PqqD family protein, from *Hoeflea*, presents a mixed surface to a binder. One helix carries the acidic residues Asp75, Glu78 and Glu86 among the hydrophobic side chains of Leu79 and Tyr82, while neighbouring strands and loops offer small polar residues such as Ser36, Asn38 and Ser39. A binder has to satisfy the charges without leaving the greasy patches uncovered. No laboratory measurement supports the structures or rankings given here; all of them are computed.

Target sequence: MTLDPQSRFKLSDKATFRSVGDNGVILNTATGQIYSCNSTAEAFLRHMDGHRDLGETADAVCGEFDIEREVLLSDLEELLTYLQSEGVLDHIDAEH

The binder was an antibody Fv. Its heavy chain (H:) and light chain (L:) were each numbered sequentially along the sequence shown.

Starting binder: VH: EVKLEESGGGLVQPGGSMKLSCATSGFTFEDRNMDWVRQSPEKGLEWVAEIQTKENNYATYYAESVKGRFTISRDDSKRRVYLQMNTLRAEDTGIYYCTGQFQFIPILAYWGQGTLVTVSA VL: DVVMTQTPLSLPVSLGNQASISCRSSQSLQDSYGSNYLHWYLQKPGQSPKLLIYKASNRASGVPDRFSGSGSGTDFTLKISRVEAEDLGVYFCSQSLQYPYTFGSGTKLEIK

Folding the sequences together gives this model.
Amino acid sequence: MTLDPQSRFKLSDKATFRSVGDNGVILNTATGQIYSCNSTAEAFLRHMDGHRDLGETADAVCGEFDIEREVLLSDLEELLTYLQSEGVLDHIDAEH
Amino acid sequence: EVKLEESGGGLVQPGGSMKLSCATSGFTFEDRNMDWVRQSPEKGLEWVAEIQTKENNYATYYAESVKGRFTISRDDSKRRVYLQMNTLRAEDTGIYYCTGQFQFIPILAYWGQGTLVTVSA
Amino acid sequence: DVVMTQTPLSLPVSLGNQASISCRSSQSLQDSYGSNYLHWYLQKPGQSPKLLIYKASNRASGVPDRFSGSGSGTDFTLKISRVEAEDLGVYFCSQSLQYPYTFGSGTKLEIK
């Protein structure tokens, strides 16, 4: 895993997130593009509160789902990297 | 760590059959489209088949050169993908790669090491 | 089918120098949102292809920043700013905008 577990993320100012059933949807308000997220990704985005880092947020998701932490982190690295490249998620510095 | 491991390749005569298997681990298999890609000196990299997720009713797509002869399938409980190859021809010879896409986007992101299929008289 | 044409087919390079590989498609690879479904792979000797760049310009996880992709529509370029020994192998472009997915014939990056 190449992402720092102490990394933090937030939605871009040009994106909105909504839970839809057990899954999630992100809308890029600048382009109109919609991004679907599975149930563990929805839970990650729901627990992403601006204060927890990647590791802490993943732990919260593992408390909700029967998923191995390594599998979850592998999926999240792919998803978070992709959403950043699409401009709908921003990496933020670790807080003091 | 994401791993894809193909098996079932070997030597087969023209007109014969063979079934390839791909074992996967390290990602959420059930949420990903899965594909087979083959490689030969004559044709390079050639996409063969795709099977989509349960959400998309396990829809399948095939290259025209294999349609009607090959069948892709998956078993989500075992996290495996299969390729049943019937009526094999010399032109089907090559290295067959199991591939996994990114979630919800058609980018062949994860590749196995491949299994060699040789179709020869 | 979308035909993918790579140039050059062989690219000898001295270590530390820059390399540039071109890929052209017979049809636009741009979707309705402006995204280009053009991807780059590296196949090192004895290995399977590995994703380097997706959607024209995005580096896959773990790919060094000396790799960059650019272009849109039908014309795309992969650049390597300072070639290292680990970069040697065959580079393929690929499109996934429409079935069947198709690949370029490859560009072999080798020591001059």

In the starting model, H:Arg32 formed salt bridges with target Asp75 and Glu78, and L:Lys55 formed one with target Glu86. The CDR-H3 loop lay along the helix, with H:Phe104 against target Ser36 and Cys37. Each variant below was compared with the template, the best design up to that point.

Trial 1 made the change H:p.Phe102Gln in CDR-H3. It was predicted to be neutral, and the template stayed as it was. Phe102 had rested against target Glu78, and Gln102 did the same. Away from the change, L:Ser61 lost its packing against target Glu77. A plausible reading is that this spot, beside a charged residue, gained little from an aromatic ring in particular.

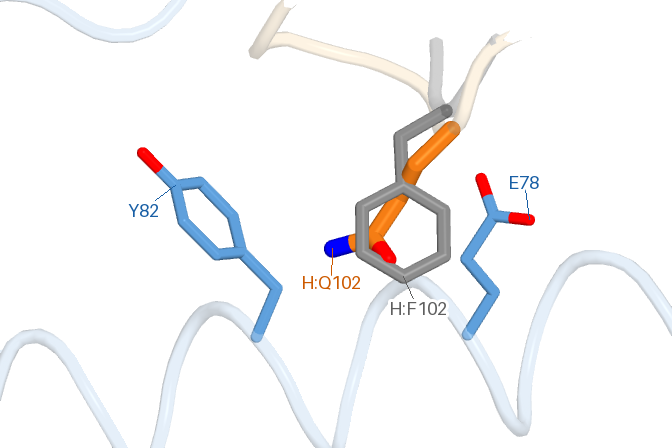
Close-up of H:p.Phe102Gln near target Glu78 and Tyr82, with the old side chain in gray, the new one in orange and the target's residues in blue. Each close-up shows one of several predicted models, with close polar atoms joined by dashes; the description keeps to bonds found in a majority of the models.

Trial 2 tested H:p.Phe104Leu, also in CDR-H3. The variant ranked higher and became the new template. Phe104 had contacted target Ser36 and Cys37, whereas Leu104 lay against target Leu79 and Tyr82. H:Gln103 gained side-chain hydrogen bonds to Glu78 and to the backbone of Asp75, although L:Ser61 lost its contacts with Thr2 and Glu77. The smaller aliphatic side chain probably suited the hydrophobic part of the helix better.

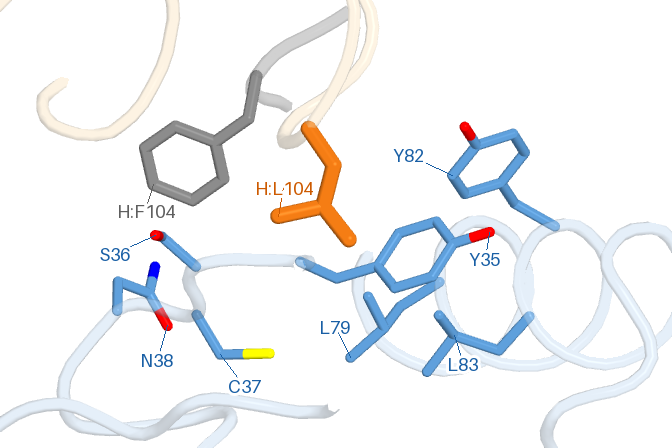
Close-up of H:p.Phe104Leu with target Tyr35, Ser36, Cys37, Asn38, Leu79, Tyr82 and Leu83.

Trial 3 introduced H:p.Gly26Ser at the start of CDR-H1. The modelled interface deteriorated greatly, so the template was kept. Gly26 had made only marginal contact with target Ser74, and Ser26 made equally little with Asp75. The larger differences lay nearby: H:Thr28 lost its side-chain hydrogen bond to Asp75, H:Arg32 its salt bridge with the same residue, and H:Gln103 its hydrogen bond to Glu78. New contacts from H:Glu1 and H:Phe27 did not make up for this. Glycine's lack of a side chain may have been what the loop needed here.

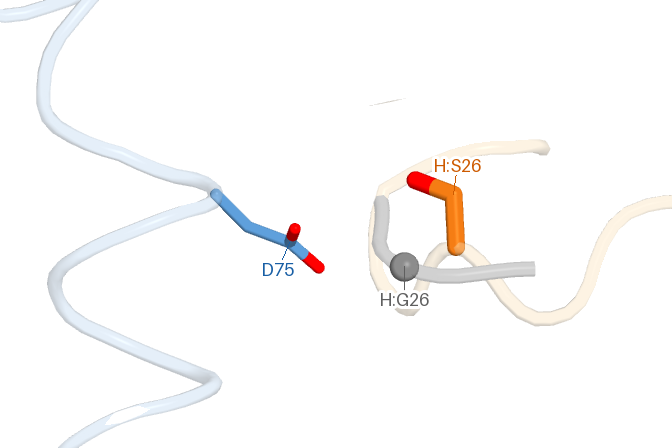
Close-up of H:p.Gly26Ser near target Asp75, with the old binder laid onto the new pose.

Trial 4 carried H:p.Tyr110Phe, near the end of CDR-H3. It was predicted to be strongly deleterious and was not adopted. Tyr110 had both hydrogen-bonded to target Glu78 and packed against it; Phe110 kept only a slight contact. The side-chain hydrogen bond from H:Gln103 to Glu78 vanished as well. Since the two residues differ only by a hydroxyl, the loss of that polar group beside an acidic residue is the likely cause.

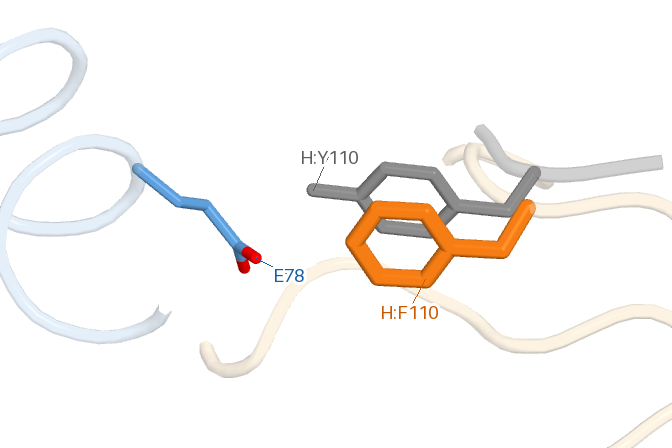
Close-up of H:p.Tyr110Phe near target Glu78.

Trial 5 replaced the neighbouring CDR-H3 glutamine through H:p.Gln103His. This variant ranked lower, leaving the template in place. Gln103 had used its side chain to reach target Glu78 and the backbone of Asp75, and its own backbone to bond Glu78. His103 retained the backbone bond, formed a new hydrogen bond to Asp75 and packed against Asp75 and Leu79, but lost the side-chain bond to Glu78. H:Asp31 also rearranged its bonds around Asn38 and Thr40. With contacts both gained and lost, the contacts alone do not settle why the ranking fell.

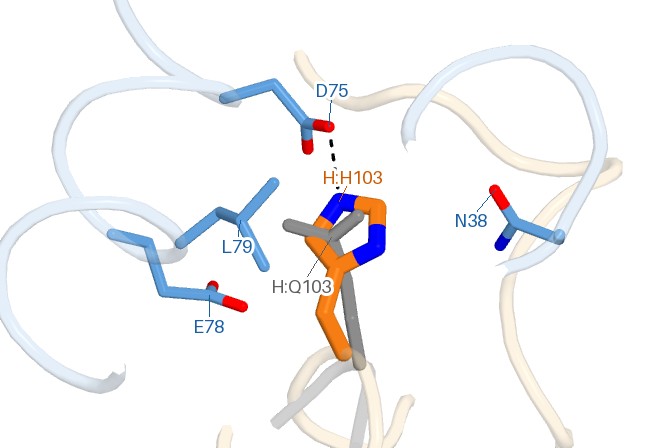
Close-up of H:p.Gln103His with target Asn38, Asp75, Glu78 and Leu79.

Trial 6 examined H:p.Phe27Tyr in CDR-H1. The change was predicted to be neutral, and the template did not move. Both Phe27 and Tyr27 only grazed target Val71 and Asp75, while L:Tyr33 lost its contact with target Gly32. The added hydroxyl found no recorded hydrogen bond, which fits the absence of any clear effect.

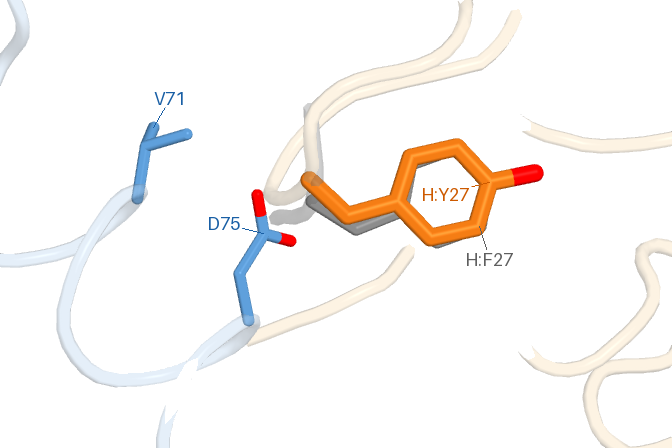
Close-up of H:p.Phe27Tyr near target Val71 and Asp75.

Trial 7 returned to the CDR-H3 position altered in trial 2, this time with H:p.Leu104Tyr. The variant ranked lower and was set aside. Leu104 had packed against target Leu79 and Tyr82; Tyr104 kept Leu79, reached Ser36 and Cys37, and gave up Tyr82. Both side-chain hydrogen bonds of H:Gln103, to Glu78 and to the Asp75 backbone, were lost, along with the packing of H:Thr28 against Asp75. As with the original phenylalanine, a bulky aromatic ring seems to have been less suitable here than leucine.

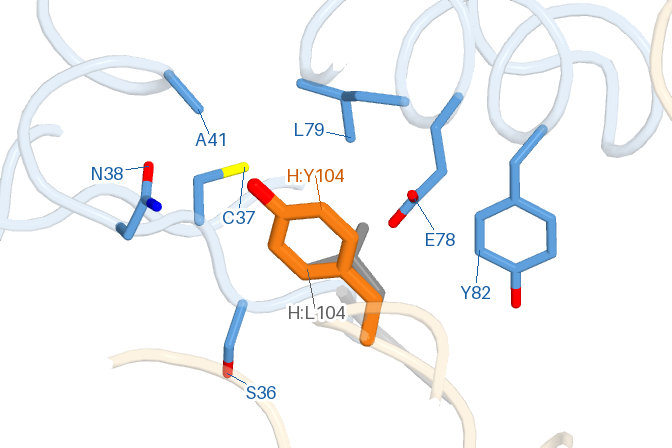
Close-up of H:p.Leu104Tyr with target Ser36, Cys37, Asn38, Ala41, Glu78, Leu79 and Tyr82.

Trial 8 turned to the light chain with L:p.Tyr33Arg in CDR-L1. It was predicted to be deleterious, so the template remained. Tyr33 had packed against target Gly32 and Gln33. Arg33 stayed against Gln33 and added hydrogen bonds to Gln33 and to the backbone of Thr31, while L:Asn58 and L:Ser61 also gained contacts. On paper this was a richer interface, and the contacts do not explain the lower rank. One possibility is that the aromatic surface lost over Gly32 mattered more.

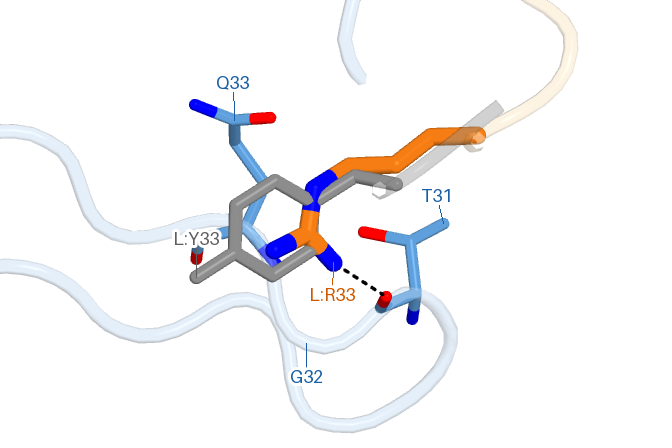
Close-up of L:p.Tyr33Arg with target Thr31, Gly32 and Gln33.

Trial 9 made the change H:p.Arg32Phe in CDR-H1. The variant ranked far lower, and the template was retained. Arg32 had formed salt bridges with target Asp75 and Glu78. With Phe32, the modelling gave no reliable placement of the binder, so there are no new contacts to compare. Replacing a positive charge with a neutral ring would leave two acidic residues without their partner, which is probably the main reason.

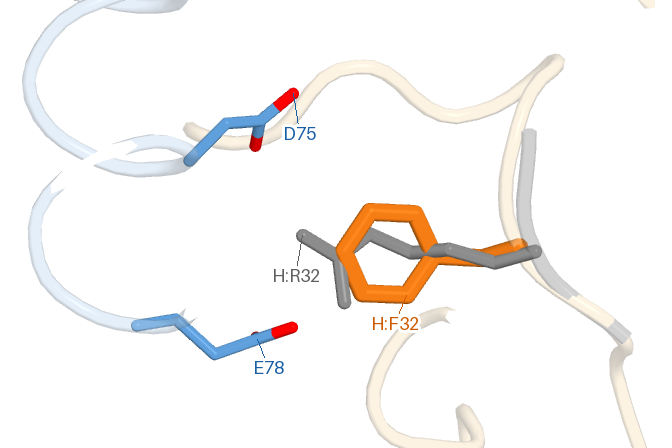
Close-up of H:p.Arg32Phe with target Asp75 and Glu78, the variant laid onto the earlier design's pose.

Trial 10 tested L:p.Asn58Tyr in CDR-L2. The modelled interface was ranked as worse, and the template carried on unchanged. Asn58 had made only slight contact with target Ser85. Tyr58 packed against that serine and hydrogen-bonded to its backbone, and L:Ser61 gained a hydrogen bond to Glu77, but L:Tyr33 lost its contact with Gly32. The local gains run against the outcome, which the contacts leave unexplained.

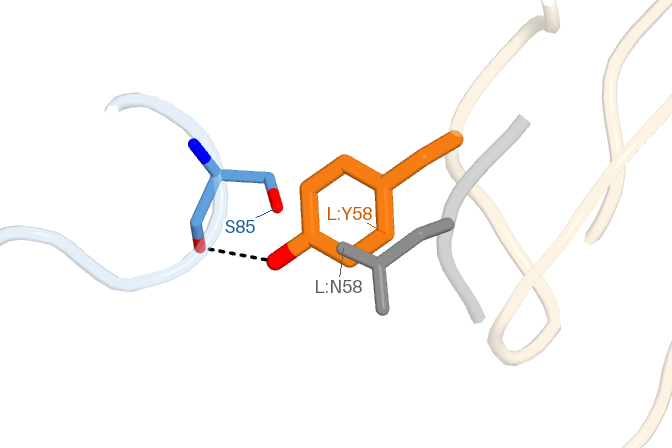
Close-up of L:p.Asn58Tyr near target Ser85.

Trial 11 revisited the CDR-H3 glutamine with H:p.Gln103Asn. It was predicted to be deleterious, and the template was kept. Gln103 had bonded to target Glu78 through both side chain and backbone, and to the backbone of Asp75 through its side chain. Asn103 had none of these, only a hydrogen bond to Asn38. Because asparagine carries the same amide on a shorter side chain, reach is the probable difference.

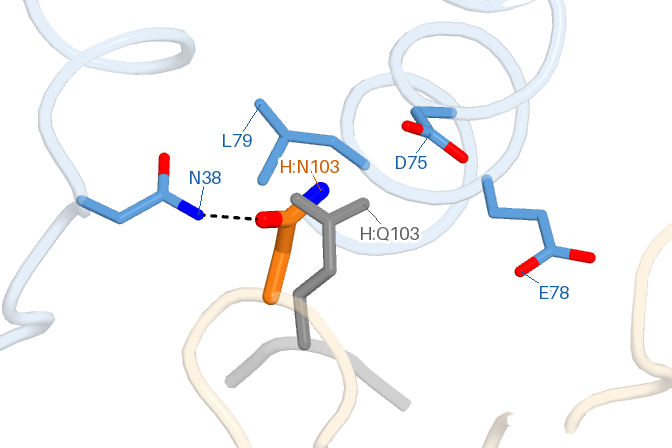
Close-up of H:p.Gln103Asn with target Asn38, Asp75, Glu78 and Leu79.

Trial 12 carried H:p.Thr28Phe in CDR-H1. The change was predicted to be highly beneficial, and the variant became the new template. Thr28 had bonded to target Asp75 through its backbone and side chain and had packed against it. Phe28 kept the backbone bond but placed its side chain against Thr40, Phe65 and Ile67. H:Asp31 moved from Asn38 to contacts with Ser39 and the backbone of Thr40, while H:Leu104 lost its contact with Tyr82. A large hydrophobic side chain probably suited Phe65 and Ile67 better than a small polar one.

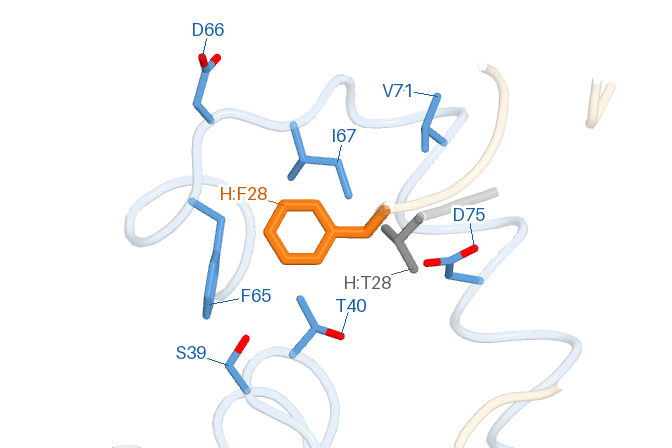
Close-up of H:p.Thr28Phe with target Ser39, Thr40, Phe65, Asp66, Ile67, Val71 and Asp75.

Trial 13 altered the same position through H:p.Phe28Leu. This variant ranked far lower, and the phenylalanine stayed. Leu28 preserved the backbone bond to target Asp75 and the contacts with Thr40 and Ile67, and added Val71 and Asp75, but no longer packed against Phe65. H:Asp31 went back to Asn38, losing its contacts with Ser39 and Thr40, and H:Leu104 regained Tyr82. Hydrophobicity alone therefore seems insufficient; the aromatic ring was likely important.

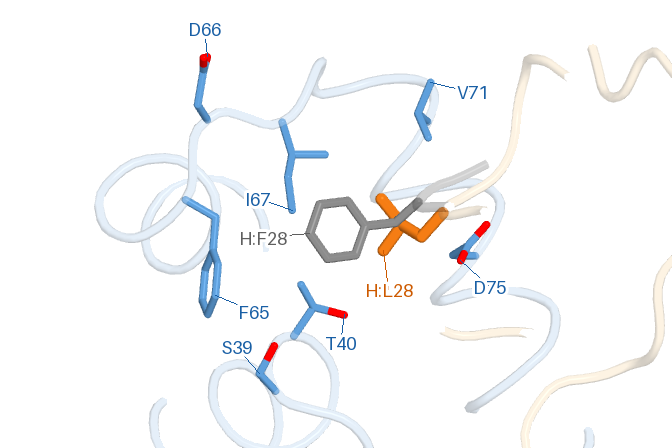
Close-up of H:p.Phe28Leu with target Ser39, Thr40, Phe65, Asp66, Ile67, Val71 and Asp75.

Trial 14 changed CDR-H2 with H:p.Glu55Met. The variant ranked higher and replaced the template. Glu55 had packed against target Asn23, whereas Met55 packed against Asn38, with no other recorded difference. The glutamate's charge had no recorded polar partner, so a neutral, flexible side chain may simply have fitted this spot better.

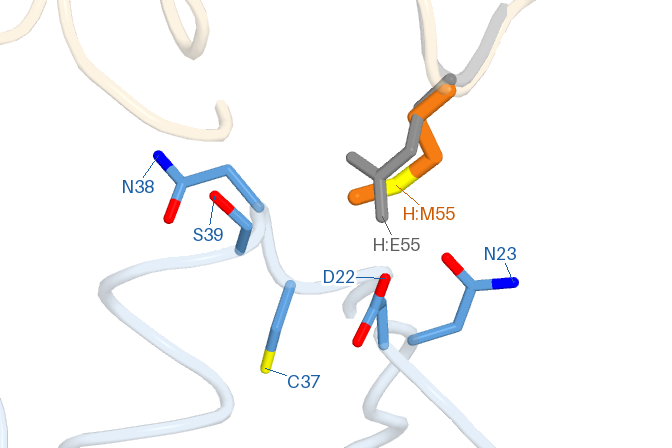
Close-up of H:p.Glu55Met with target Asp22, Asn23, Cys37, Asn38 and Ser39.

Trial 15 put the original CDR-H1 residue back, now alongside Met55, through H:p.Phe28Thr. It was predicted to be strongly deleterious, and the template stood. Thr28 recovered its side-chain hydrogen bond to target Asp75 and kept the backbone one, but of the contacts made by Phe28 with Thr40, Phe65 and Ile67, only that with Ile67 survived. H:Asp31 lost its contacts with Ser39 and bonded to Asn38 instead. The extra hydrogen bond apparently could not replace the lost hydrophobic contact.

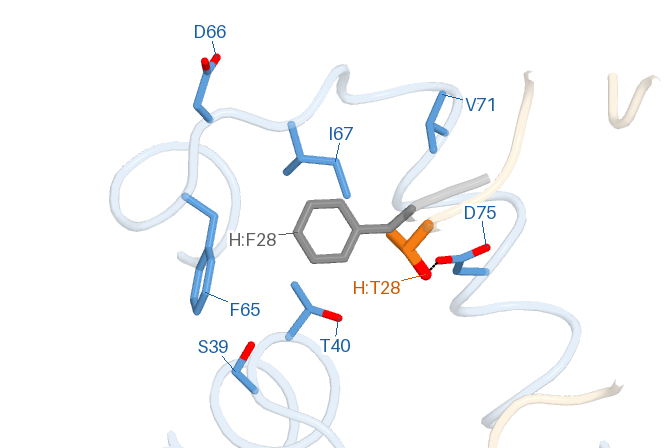
Close-up of H:p.Phe28Thr with target Ser39, Thr40, Phe65, Asp66, Ile67, Val71 and Asp75.

The best design overall was the template left after trial 14, which combined H:p.Phe104Leu + H:p.Thr28Phe + H:p.Glu55Met. It ranked far above the starting binder, and its interface was modelled with confidence.

Final binder: VH: EVKLEESGGGLVQPGGSMKLSCATSGFFFEDRNMDWVRQSPEKGLEWVAEIQTKMNNYATYYAESVKGRFTISRDDSKRRVYLQMNTLRAEDTGIYYCTGQFQLIPILAYWGQGTLVTVSA VL: DVVMTQTPLSLPVSLGNQASISCRSSQSLQDSYGSNYLHWYLQKPGQSPKLLIYKASNRASGVPDRFSGSGSGTDFTLKISRVEAEDLGVYFCSQSLQYPYTFGSGTKLEIK

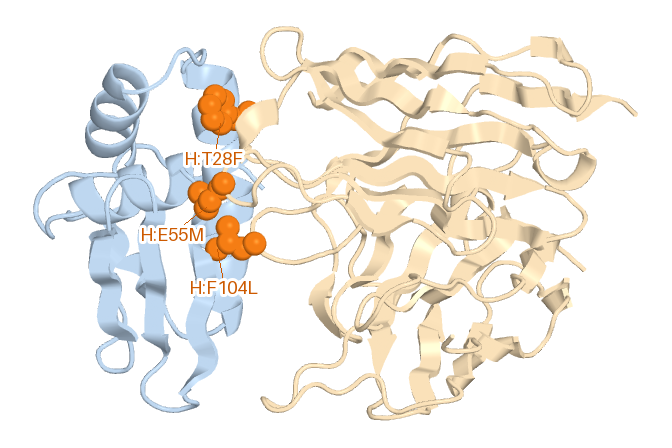
The whole final complex, with the target in pale blue, the binder in pale orange and the side chains that differ from the start as orange spheres.

Taken together, the predictions favored a binder that answered the acidic helix with specific polar groups and covered the hydrophobic patches with side chains of the right shape. Position H:32 called for arginine, facing target Asp75 and Glu78, and H:110 for tyrosine, whose hydroxyl appeared to matter beside Glu78. At H:103, glutamine outranked both histidine and asparagine. At H:28, phenylalanine was strongly preferred to threonine and leucine, in keeping with an aromatic contact to Phe65. At H:104, leucine was preferred to phenylalanine and tyrosine, and at H:55 methionine to glutamate. Positions H:102 and H:27 tolerated the single substitution tried at each. Glycine was favored at H:26, where serine was costly. On the light chain, Tyr33 and Asn58 were better left alone, though the contacts did not show why. L:Lys55, paired with target Glu86, and H:Asp31, near Asn38, Ser39 and Thr40, were never varied, so their importance remains an inference. The predictions advised against removing the charge at H:32, the hydroxyl at H:110 or the aromatic ring at H:28, and against judging a change by its number of new contacts alone.